A minibinder against the enamine deaminase RidA

The target is RidA from Flavobacteriaceae, an enamine deaminase of the YjgF/YER057c/UK114 family. The site combines a largely hydrophobic helix near its N-terminus with a more polar helix further along the chain and the neighbouring loops.

Target sequence: MTLKLKNKKIGIKEFIHLIVSILSLNLAFGQNPEESKFKKQNIGGGAEWNYSEAVKISDFSELLFISGQVPITNQGKVPSNIKDQCTVAWSNVEAQLKEADMTLDNLVKVTFFVSDRKYLREVGQLREQNLLNIKPALTIVITGIYNENWLLEIEAIAAK

Starting binder, 88 residues: MKIYRDVFFLKTDDPEKAAEEAKEIFRELIREIANALGDPAVEDPEKNQLIPFILPDGILRLVIKSFSPNIFAAQRMLFSEISKNYNE

A model of the two together, with the target as the first chain:
């Protein structure tokens, strides 16, 4: 199969040339994408850490509160293993950010609710893959989760 | 040094083939930018990345990353338009 644009009058190669032309013009005229006034200060934690002891925000215009995301796919299915559940639950957090026109860079705080200590290795891998340069304030607790088939749940707060 | 990243979700009948095509399209974009800017460092995979992952339900998750806000904007423009055809 070949990936296609929604507008079928031009192909992807033509669109790439258009994009590159736009980029070249913006650089020639000293134009850069507008940067947010939002300021996020990471307090504590070393360069190798994927979280902060605290996160201070200022000059933000929007707060996003993301309800606990559970490992349910868009088709209503719950994967049987922890690795897939981690990926699905995290992708559900990413989907909420995307719906709010935000990215992972907007995360301020993330909370992991994990059903058993034996899953902490996979949760740790998820953190390393996604949070290293984000360094949100972080809470992880071992607790029962509303449905016994959900091995984790992820709550988050974002701002911009 | 700030890393710019975004995520896109594609619903497709053949997510493995779509992932391979997305990687090819990303390389083409990056090559064209490098040529237009006269800067072969743009092609360094540590500086500009596309990372595909097929979710358990078959949805293709694409993460784009760049250290350059301008190159990142180009990446987003391309994959935002592609994803619109696959996120209905």
């Amino acid at each position: 199969m070949t990936l296609k644009l929604k507008n079928k009058k031009i192909g992807i190669k033509e669109f790439i040339h258009l994009i590159v032309s736009i980029l070249s013009l913006n650089l020639a005229f000293g134009q850069n994408p507008e940067e947010s006034k939002f300021k996020k200060q990471n307090i504590g934690g070393g360069a190798e850490w994927n979280y902060s002891e605290a996160v201070k925000i200022s000059d933000f215009s929007e707060l996003l509160f993301i309800s606990g995301q559970v490992p349910i796919t868009n088709q209503g299915k719950v994967p049987s293993n922890i690795k897939d559940q981690c990926t699905v639950a995290w992708s559900n957090v990413e989907a909420q950010l995307k719906e709010a026109d935000m990215t992972l860079d907007n995360l301020v705080k993330v909370t992991f609710f994990v059903s058993d200590r034996k899953y902490l290795r996979e949760v740790g891998q998820l953190r390393e893959q996604n949070l290293l340069n984000i360094k949100p304030a972080l809470t992880i607790v071992i607790t029962g989760i509303y449905n016994e088939n959900w091995l984790l749940e992820i709550e988050a707060i974002a701002a911009k | 040094m700030k890393i710019y990243r975004d995520v896109f979700f594609l619903k497709t009948d053949d997510p493995e083939k779509a992932a391979e095509e997305a990687k090819e399209i990303f390389r083409e974009l990056i090559r064209e930018i490098a040529n237009a800017l006269g800067d072969p460092a743009v092609e360094d995979p540590e500086k500009n990345q596309l990372i595909p992952f097929i979710l358990p339900d078959g949805i293709l998750r694409l993460v784009i990353k760049s250290f350059s806000p301008n190159i990142f904007a180009a990446q987003r423009m391309l994959f935002s338009e592609i994803s619109k055809n696959y996120n209905e």

The binder lays its two helices against the target's I12 to L27 stretch, while its three strands and their loops face the target's D84 to K98 helix and its surroundings. All structures and binding effects here are computed, and none has been measured. Every mutation is in the binder, and each variant is compared with the reference, the best design up to that point.

1. L78Y changes a leucine in the second helix that packs against the target's F15, I16 and I19. The variant is predicted to bind far more weakly. No reliable pose emerges, so its contacts are unknown, but a large ring with a polar hydroxyl probably fits this hydrophobic patch poorly.

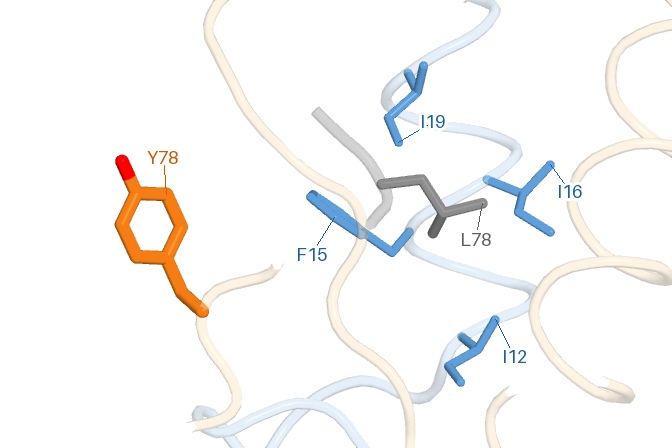
L78Y beside the target's I12, F15, I16 and I19, with the old side chain gray, the new one orange and target residues blue. Each close-up shows one of several predicted models, with close polar atoms joined by dashes; the description keeps to bonds found in a majority of the models.

2. R5Q replaces a first-strand arginine that rests on the target's L104 and hydrogen-bonds to the backbone of its N130. The modelled interaction gets stronger, and this variant becomes the reference. Glutamine keeps the L104 contact without the hydrogen bond, and the binder's N70 also loses its bond to the target's N32. The contacts don't explain the gain, though a shorter, neutral side chain may be easier to accommodate beside a leucine.

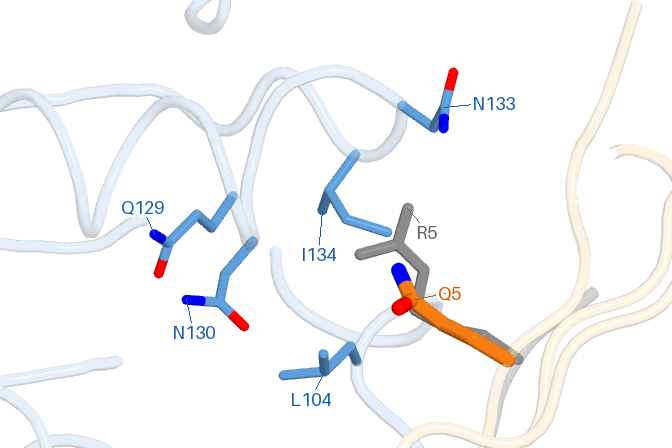
R5Q with the target's L104, Q129, N130, N133 and I134.

3. F53Q and E88Q come together. F53, in the second strand, packs on the target's T87, while the C-terminal E88 has no lasting contact. The pair comes out ahead in the prediction and is carried forward with R5Q. Q53 only grazes T87 and Q88 stays free, while the binder's V7 gains packing on the target's K98 amid other small rearrangements. The ring at 53 seems dispensable, but neither mutation can be credited alone.

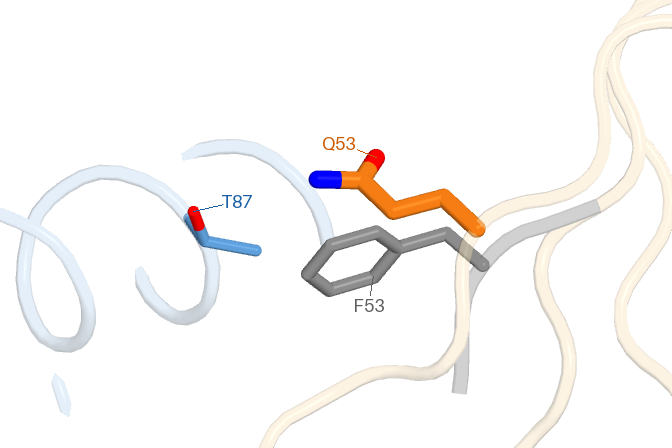
F53Q next to the target's T87.

4. V7F enlarges a first-strand valine that packs on the target's E94 and K98 and makes a backbone hydrogen bond to K98. The predicted effect is strongly negative. Phenylalanine keeps all of this and also reaches the target's L97, T103 and L104, so touching more residues is no guarantee of a better design. Perhaps the compact, β-branched valine suits both the strand and the available space better.

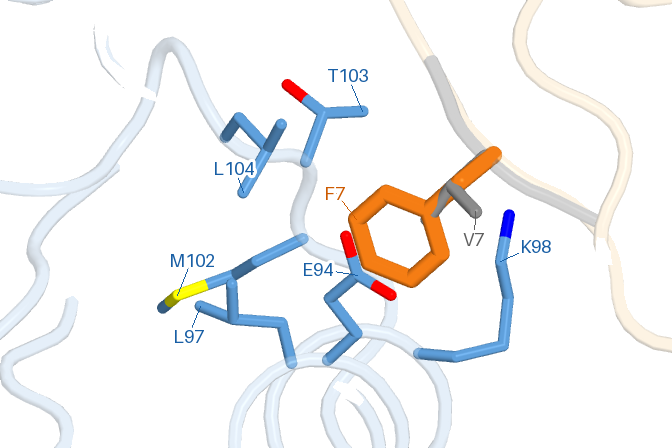
V7F among the target's E94, L97, K98, M102, T103 and L104.

5. D6N is paired with Y86W. D6, in the first strand, forms a salt bridge with the target's K98 and touches its T103; Y86, in the second helix, lies on the target's M1. This variant is predicted to bind much worse. The pose shifts, with N6 bonding to the backbone of the target's Q129, W86 moving to the target's K83, and the binder's V7 losing its backbone bond to K98. Removing the charge may release the strand, although the tryptophan could contribute.

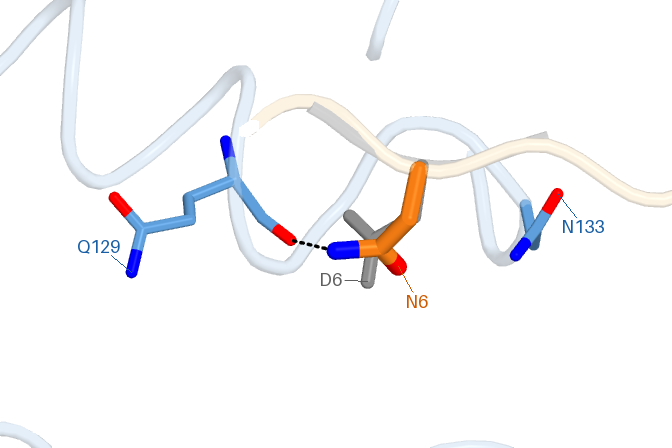
D6N with the target's Q129 and N133.

6. E21P alters a first-helix glutamate that just brushes the target's M1, and Q53F restores the ring where glutamine grazes the target's T87. The variant falls far behind in the prediction. Neither new residue holds a contact, and the binder's F9 and I25 come off the target's S91 and M1, respectively. Proline may disrupt the helix, but its effect cannot be separated from that of the returning phenylalanine.

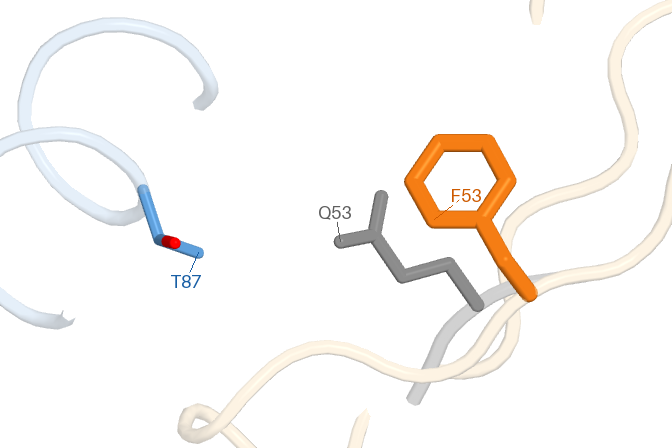
Q53F near the target's T87.

7. D57I changes an aspartate in the loop between the second and third strands, where it touches the target's T73. The modelled interaction gets much weaker, and the binder finds no dependable placement. Aspartate often supports tight turns and is comfortable in polar surroundings, so a hydrophobic replacement may upset the loop itself.

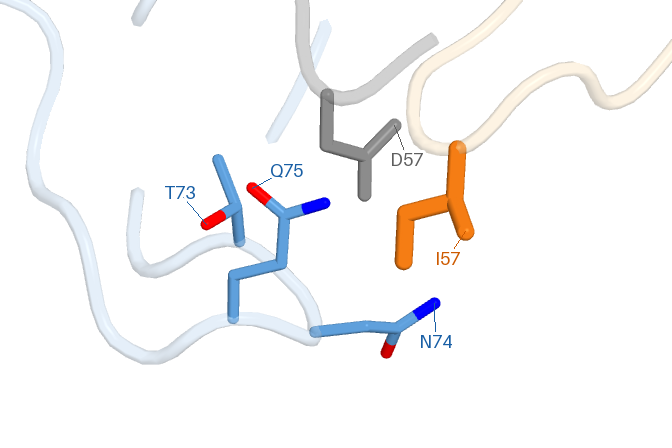
D57I beside the target's T73, N74 and Q75.

8. I25Q and D57Y replace a first-helix isoleucine that packs on the target's M1 and I12, and the loop aspartate against the target's T73. Predicted binding is far weaker. Q25 retains only I12, while Y57 keeps T73 and adds the target's K77. Lost hydrophobic packing at 25 and a bulky residue in the turn are both plausible causes.

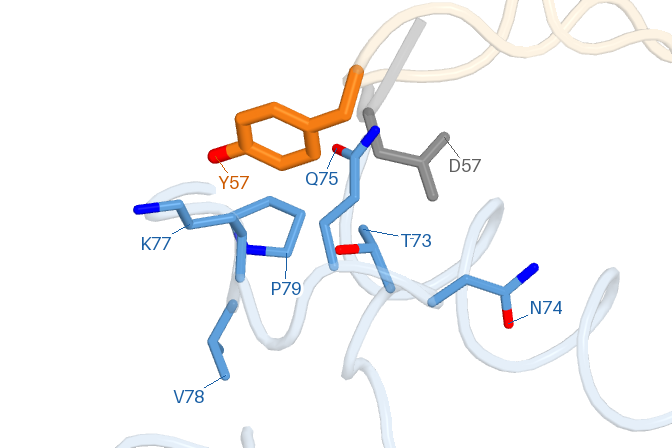
D57Y with the target's T73, N74, Q75, K77, V78 and P79.

9. D6H accompanies L29I. D6 pairs with the target's K98 and touches its T103, and L29 in the first helix only skims the target's I16, I19 and V20. The predicted effect is heavily negative, with no trustworthy pose to inspect. Histidine cannot supply the negative charge for the salt bridge, and isoleucine is less favourable in a helix than leucine, so either might be responsible.

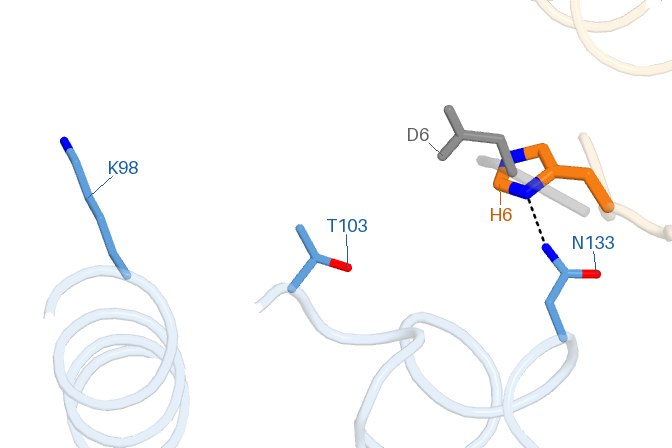
D6H near the target's K98, T103 and N133.

10. I82M changes a second-helix isoleucine lying against the target's M1 and I12. The variant is predicted to bind about as well as the reference, which is retained. Methionine keeps M1 but lets go of I12, while the binder's L29 and N70 pick up the target's I19 and L23, respectively. This position appears to tolerate another hydrophobic side chain of similar size.

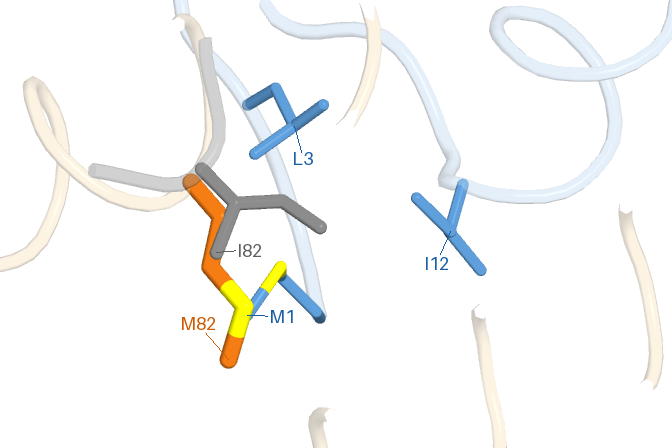
I82M with the target's M1, L3 and I12.

11. F8L replaces a first-strand phenylalanine that packs on the target's K98. It comes out behind in the prediction. Leucine hardly reaches the lysine, and the binder's V7 loses its packing there too. A broad aromatic face probably covers the long lysine side chain better.

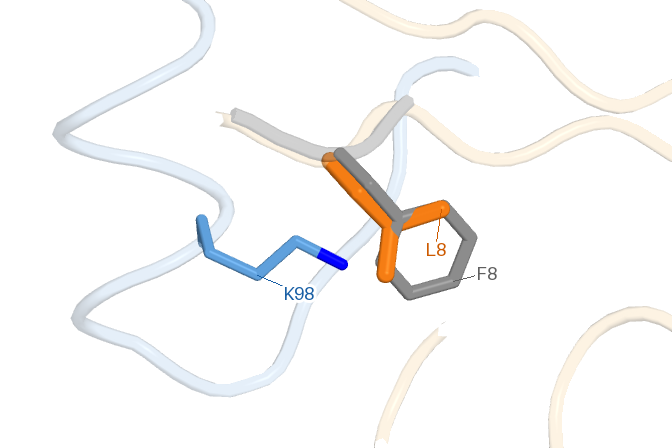
F8L beside the target's K98.

12. D6Q and Y86R change the aspartate that meets the target's K98 and T103 and the tyrosine on the target's M1. The modelled interaction weakens sharply. Neither replacement finds a stable partner, and the binder's V7 loses both its packing and its backbone bond to K98. This again suggests that the aspartate holds the strand in place, though the arginine's share is unknown.

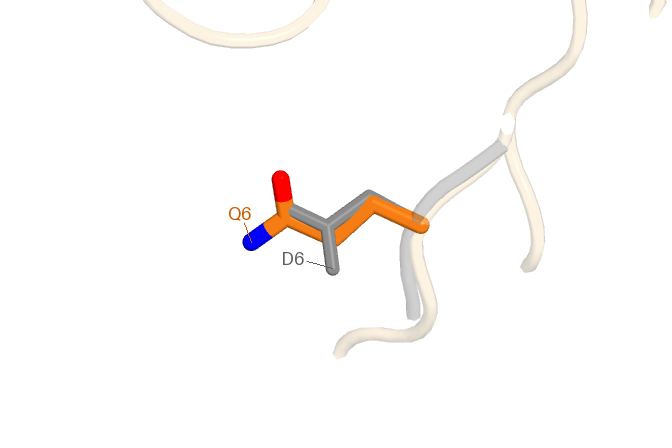
D6Q, with no target residue close enough to be drawn.

13. V7D and I25T replace the valine against the target's E94 and K98 and the isoleucine against its M1 and I12. The variant is predicted to bind much more weakly, and its pose is too uncertain to read. Aspartate would put a negative charge near E94, and threonine offers less hydrophobic surface, but the two effects cannot be told apart.

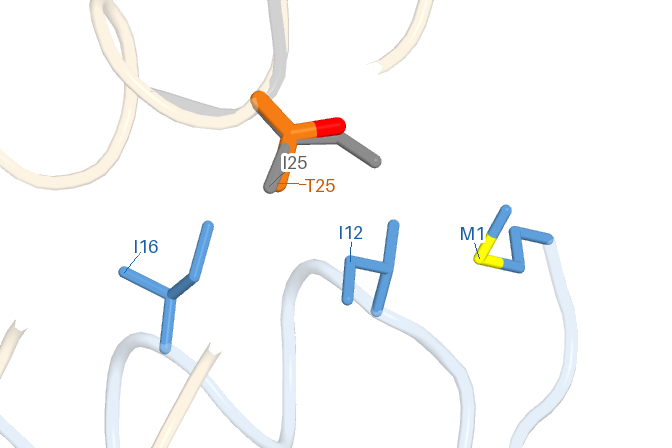
I25T with the target's M1, I12 and I16.

14. E28Q neutralizes a first-helix glutamate that packs on the target's K13 and I16. Predicted binding is essentially unchanged, and the reference stays. Glutamine keeps only a light touch on I16, while the binder's R76 gains a salt bridge to the target's E34. The charge at 28 seems to matter little, in keeping with its having no salt bridge to K13.

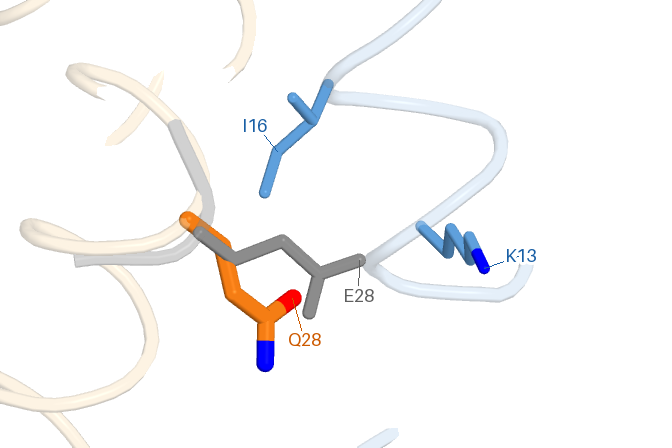
E28Q beside the target's K13 and I16.

15. D6E lengthens the acid that meets the target's K98 and T103, and P56Q replaces a loop proline resting on the target's D84 and V88. The pair comes out far behind in the prediction and yields no convincing pose. Keeping the charge at 6 is not enough here: glutamate may have the wrong reach, or the loop may need proline's rigidity.

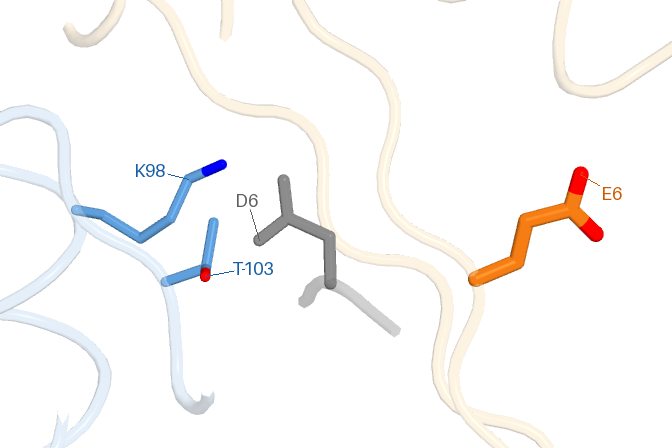
D6E with the target's K98 and T103.

16. D6H now appears alone, replacing the aspartate that bridges to the target's K98 and touches its T103. It is predicted to bind far worse. The pose shifts much as in the D6N variant: H6 packs on the target's Q129 and bonds to its backbone, and the binder's V7 leaves the target's E94 and loses its bond to K98. A change at 6 is thus enough by itself, which supports the idea that the salt bridge positions the strand.

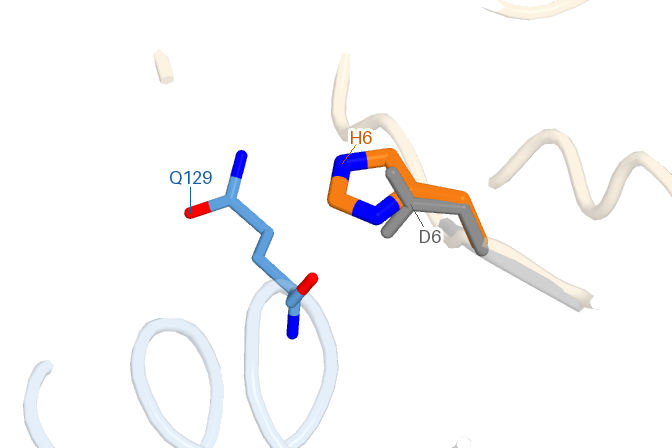
D6H next to the target's Q129.

17. V7L slightly enlarges the valine that packs on the target's E94 and K98 and bonds to the latter through its backbone. The predicted effect is large and negative. Leucine keeps E94 and the hydrogen bond but loses the K98 packing, and the binder's F9 slips from the target's S91 to A95. Taken with V7F, this suggests that valine's size and branching matter more than hydrophobicity alone.

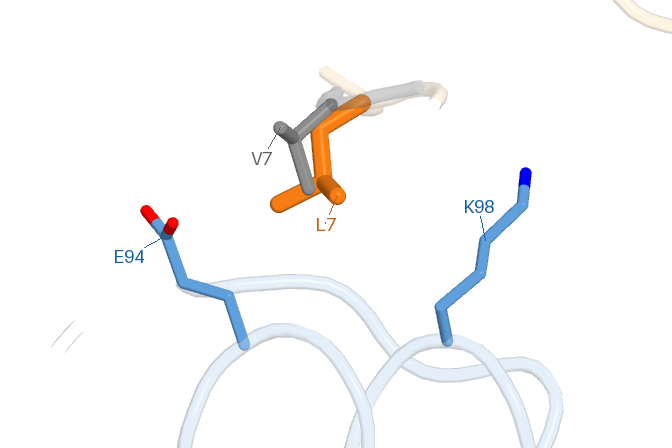
V7L with the target's E94 and K98.

18. N70D and N85D add charges to the second helix, where N70 touches the target's L27 and N85 its L3. The modelled interaction gets weaker. D70 stays on L27, D85 moves to the target's K6, and the binder's I82 and Y86 lose the target's I12 and M1, respectively. Acids may be unwelcome beside these leucines, though neither change is tested alone.

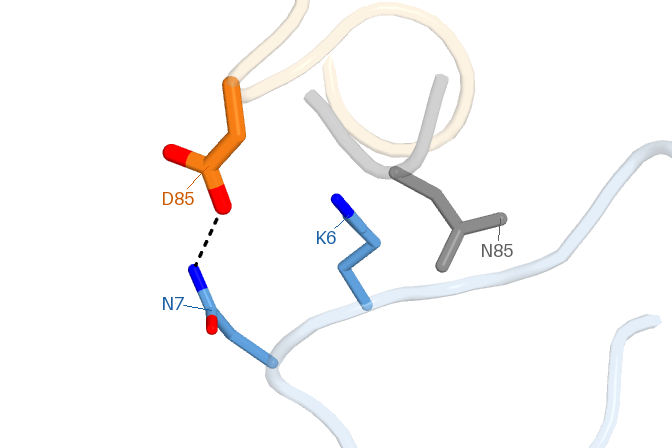
N85D near the target's K6 and N7.

The best design overall is variant 3, carrying R5Q, F53Q and E88Q. It is predicted to bind far more tightly than the starting binder, with a confidently modelled interface.

Final binder sequence: MKIYQDVFFLKTDDPEKAAEEAKEIFRELIREIANALGDPAVEDPEKNQLIPQILPDGILRLVIKSFSPNIFAAQRMLFSEISKNYNQ

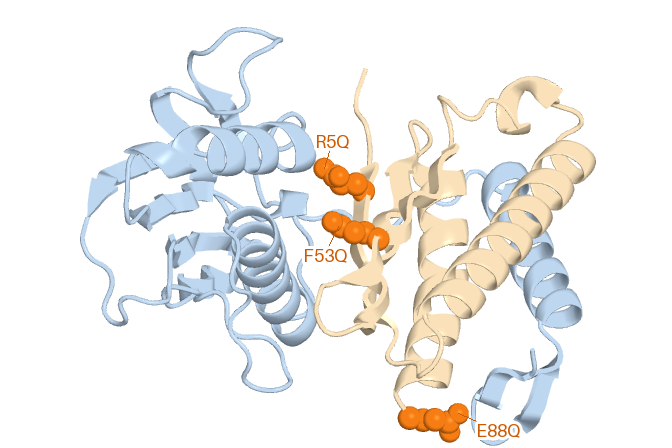
The final complex, with the target pale blue, the binder pale orange and the side chains that differ from the start as orange spheres.

The predictions favor a binder whose first strand fits closely around the target's K98, with aspartate at 6 for the salt bridge, a compact valine at 7 and an aromatic ring at 8. Next to these, glutamine is preferred to arginine at 5. The binder's F9 and R61 complete this side of the modelled interface, packing on and pairing with the target's E94, respectively, though neither is varied.

Against the target's hydrophobic helix, the predictions favor keeping leucine at binder position 78, with methionine or isoleucine acceptable at 82 and the charge at 28 optional. The binder's loop does best with its D57 left in place. The support for keeping the binder's I25, P56 and Y86, and for glutamine at 53 and 88, comes only from paired mutations.

The changes to avoid, as modelled, are removing the aspartate at 6, enlarging 7, placing tyrosine at 78 and putting a hydrophobic residue at 57. With less certainty, the same goes for proline at 21 and acids at 70 and 85.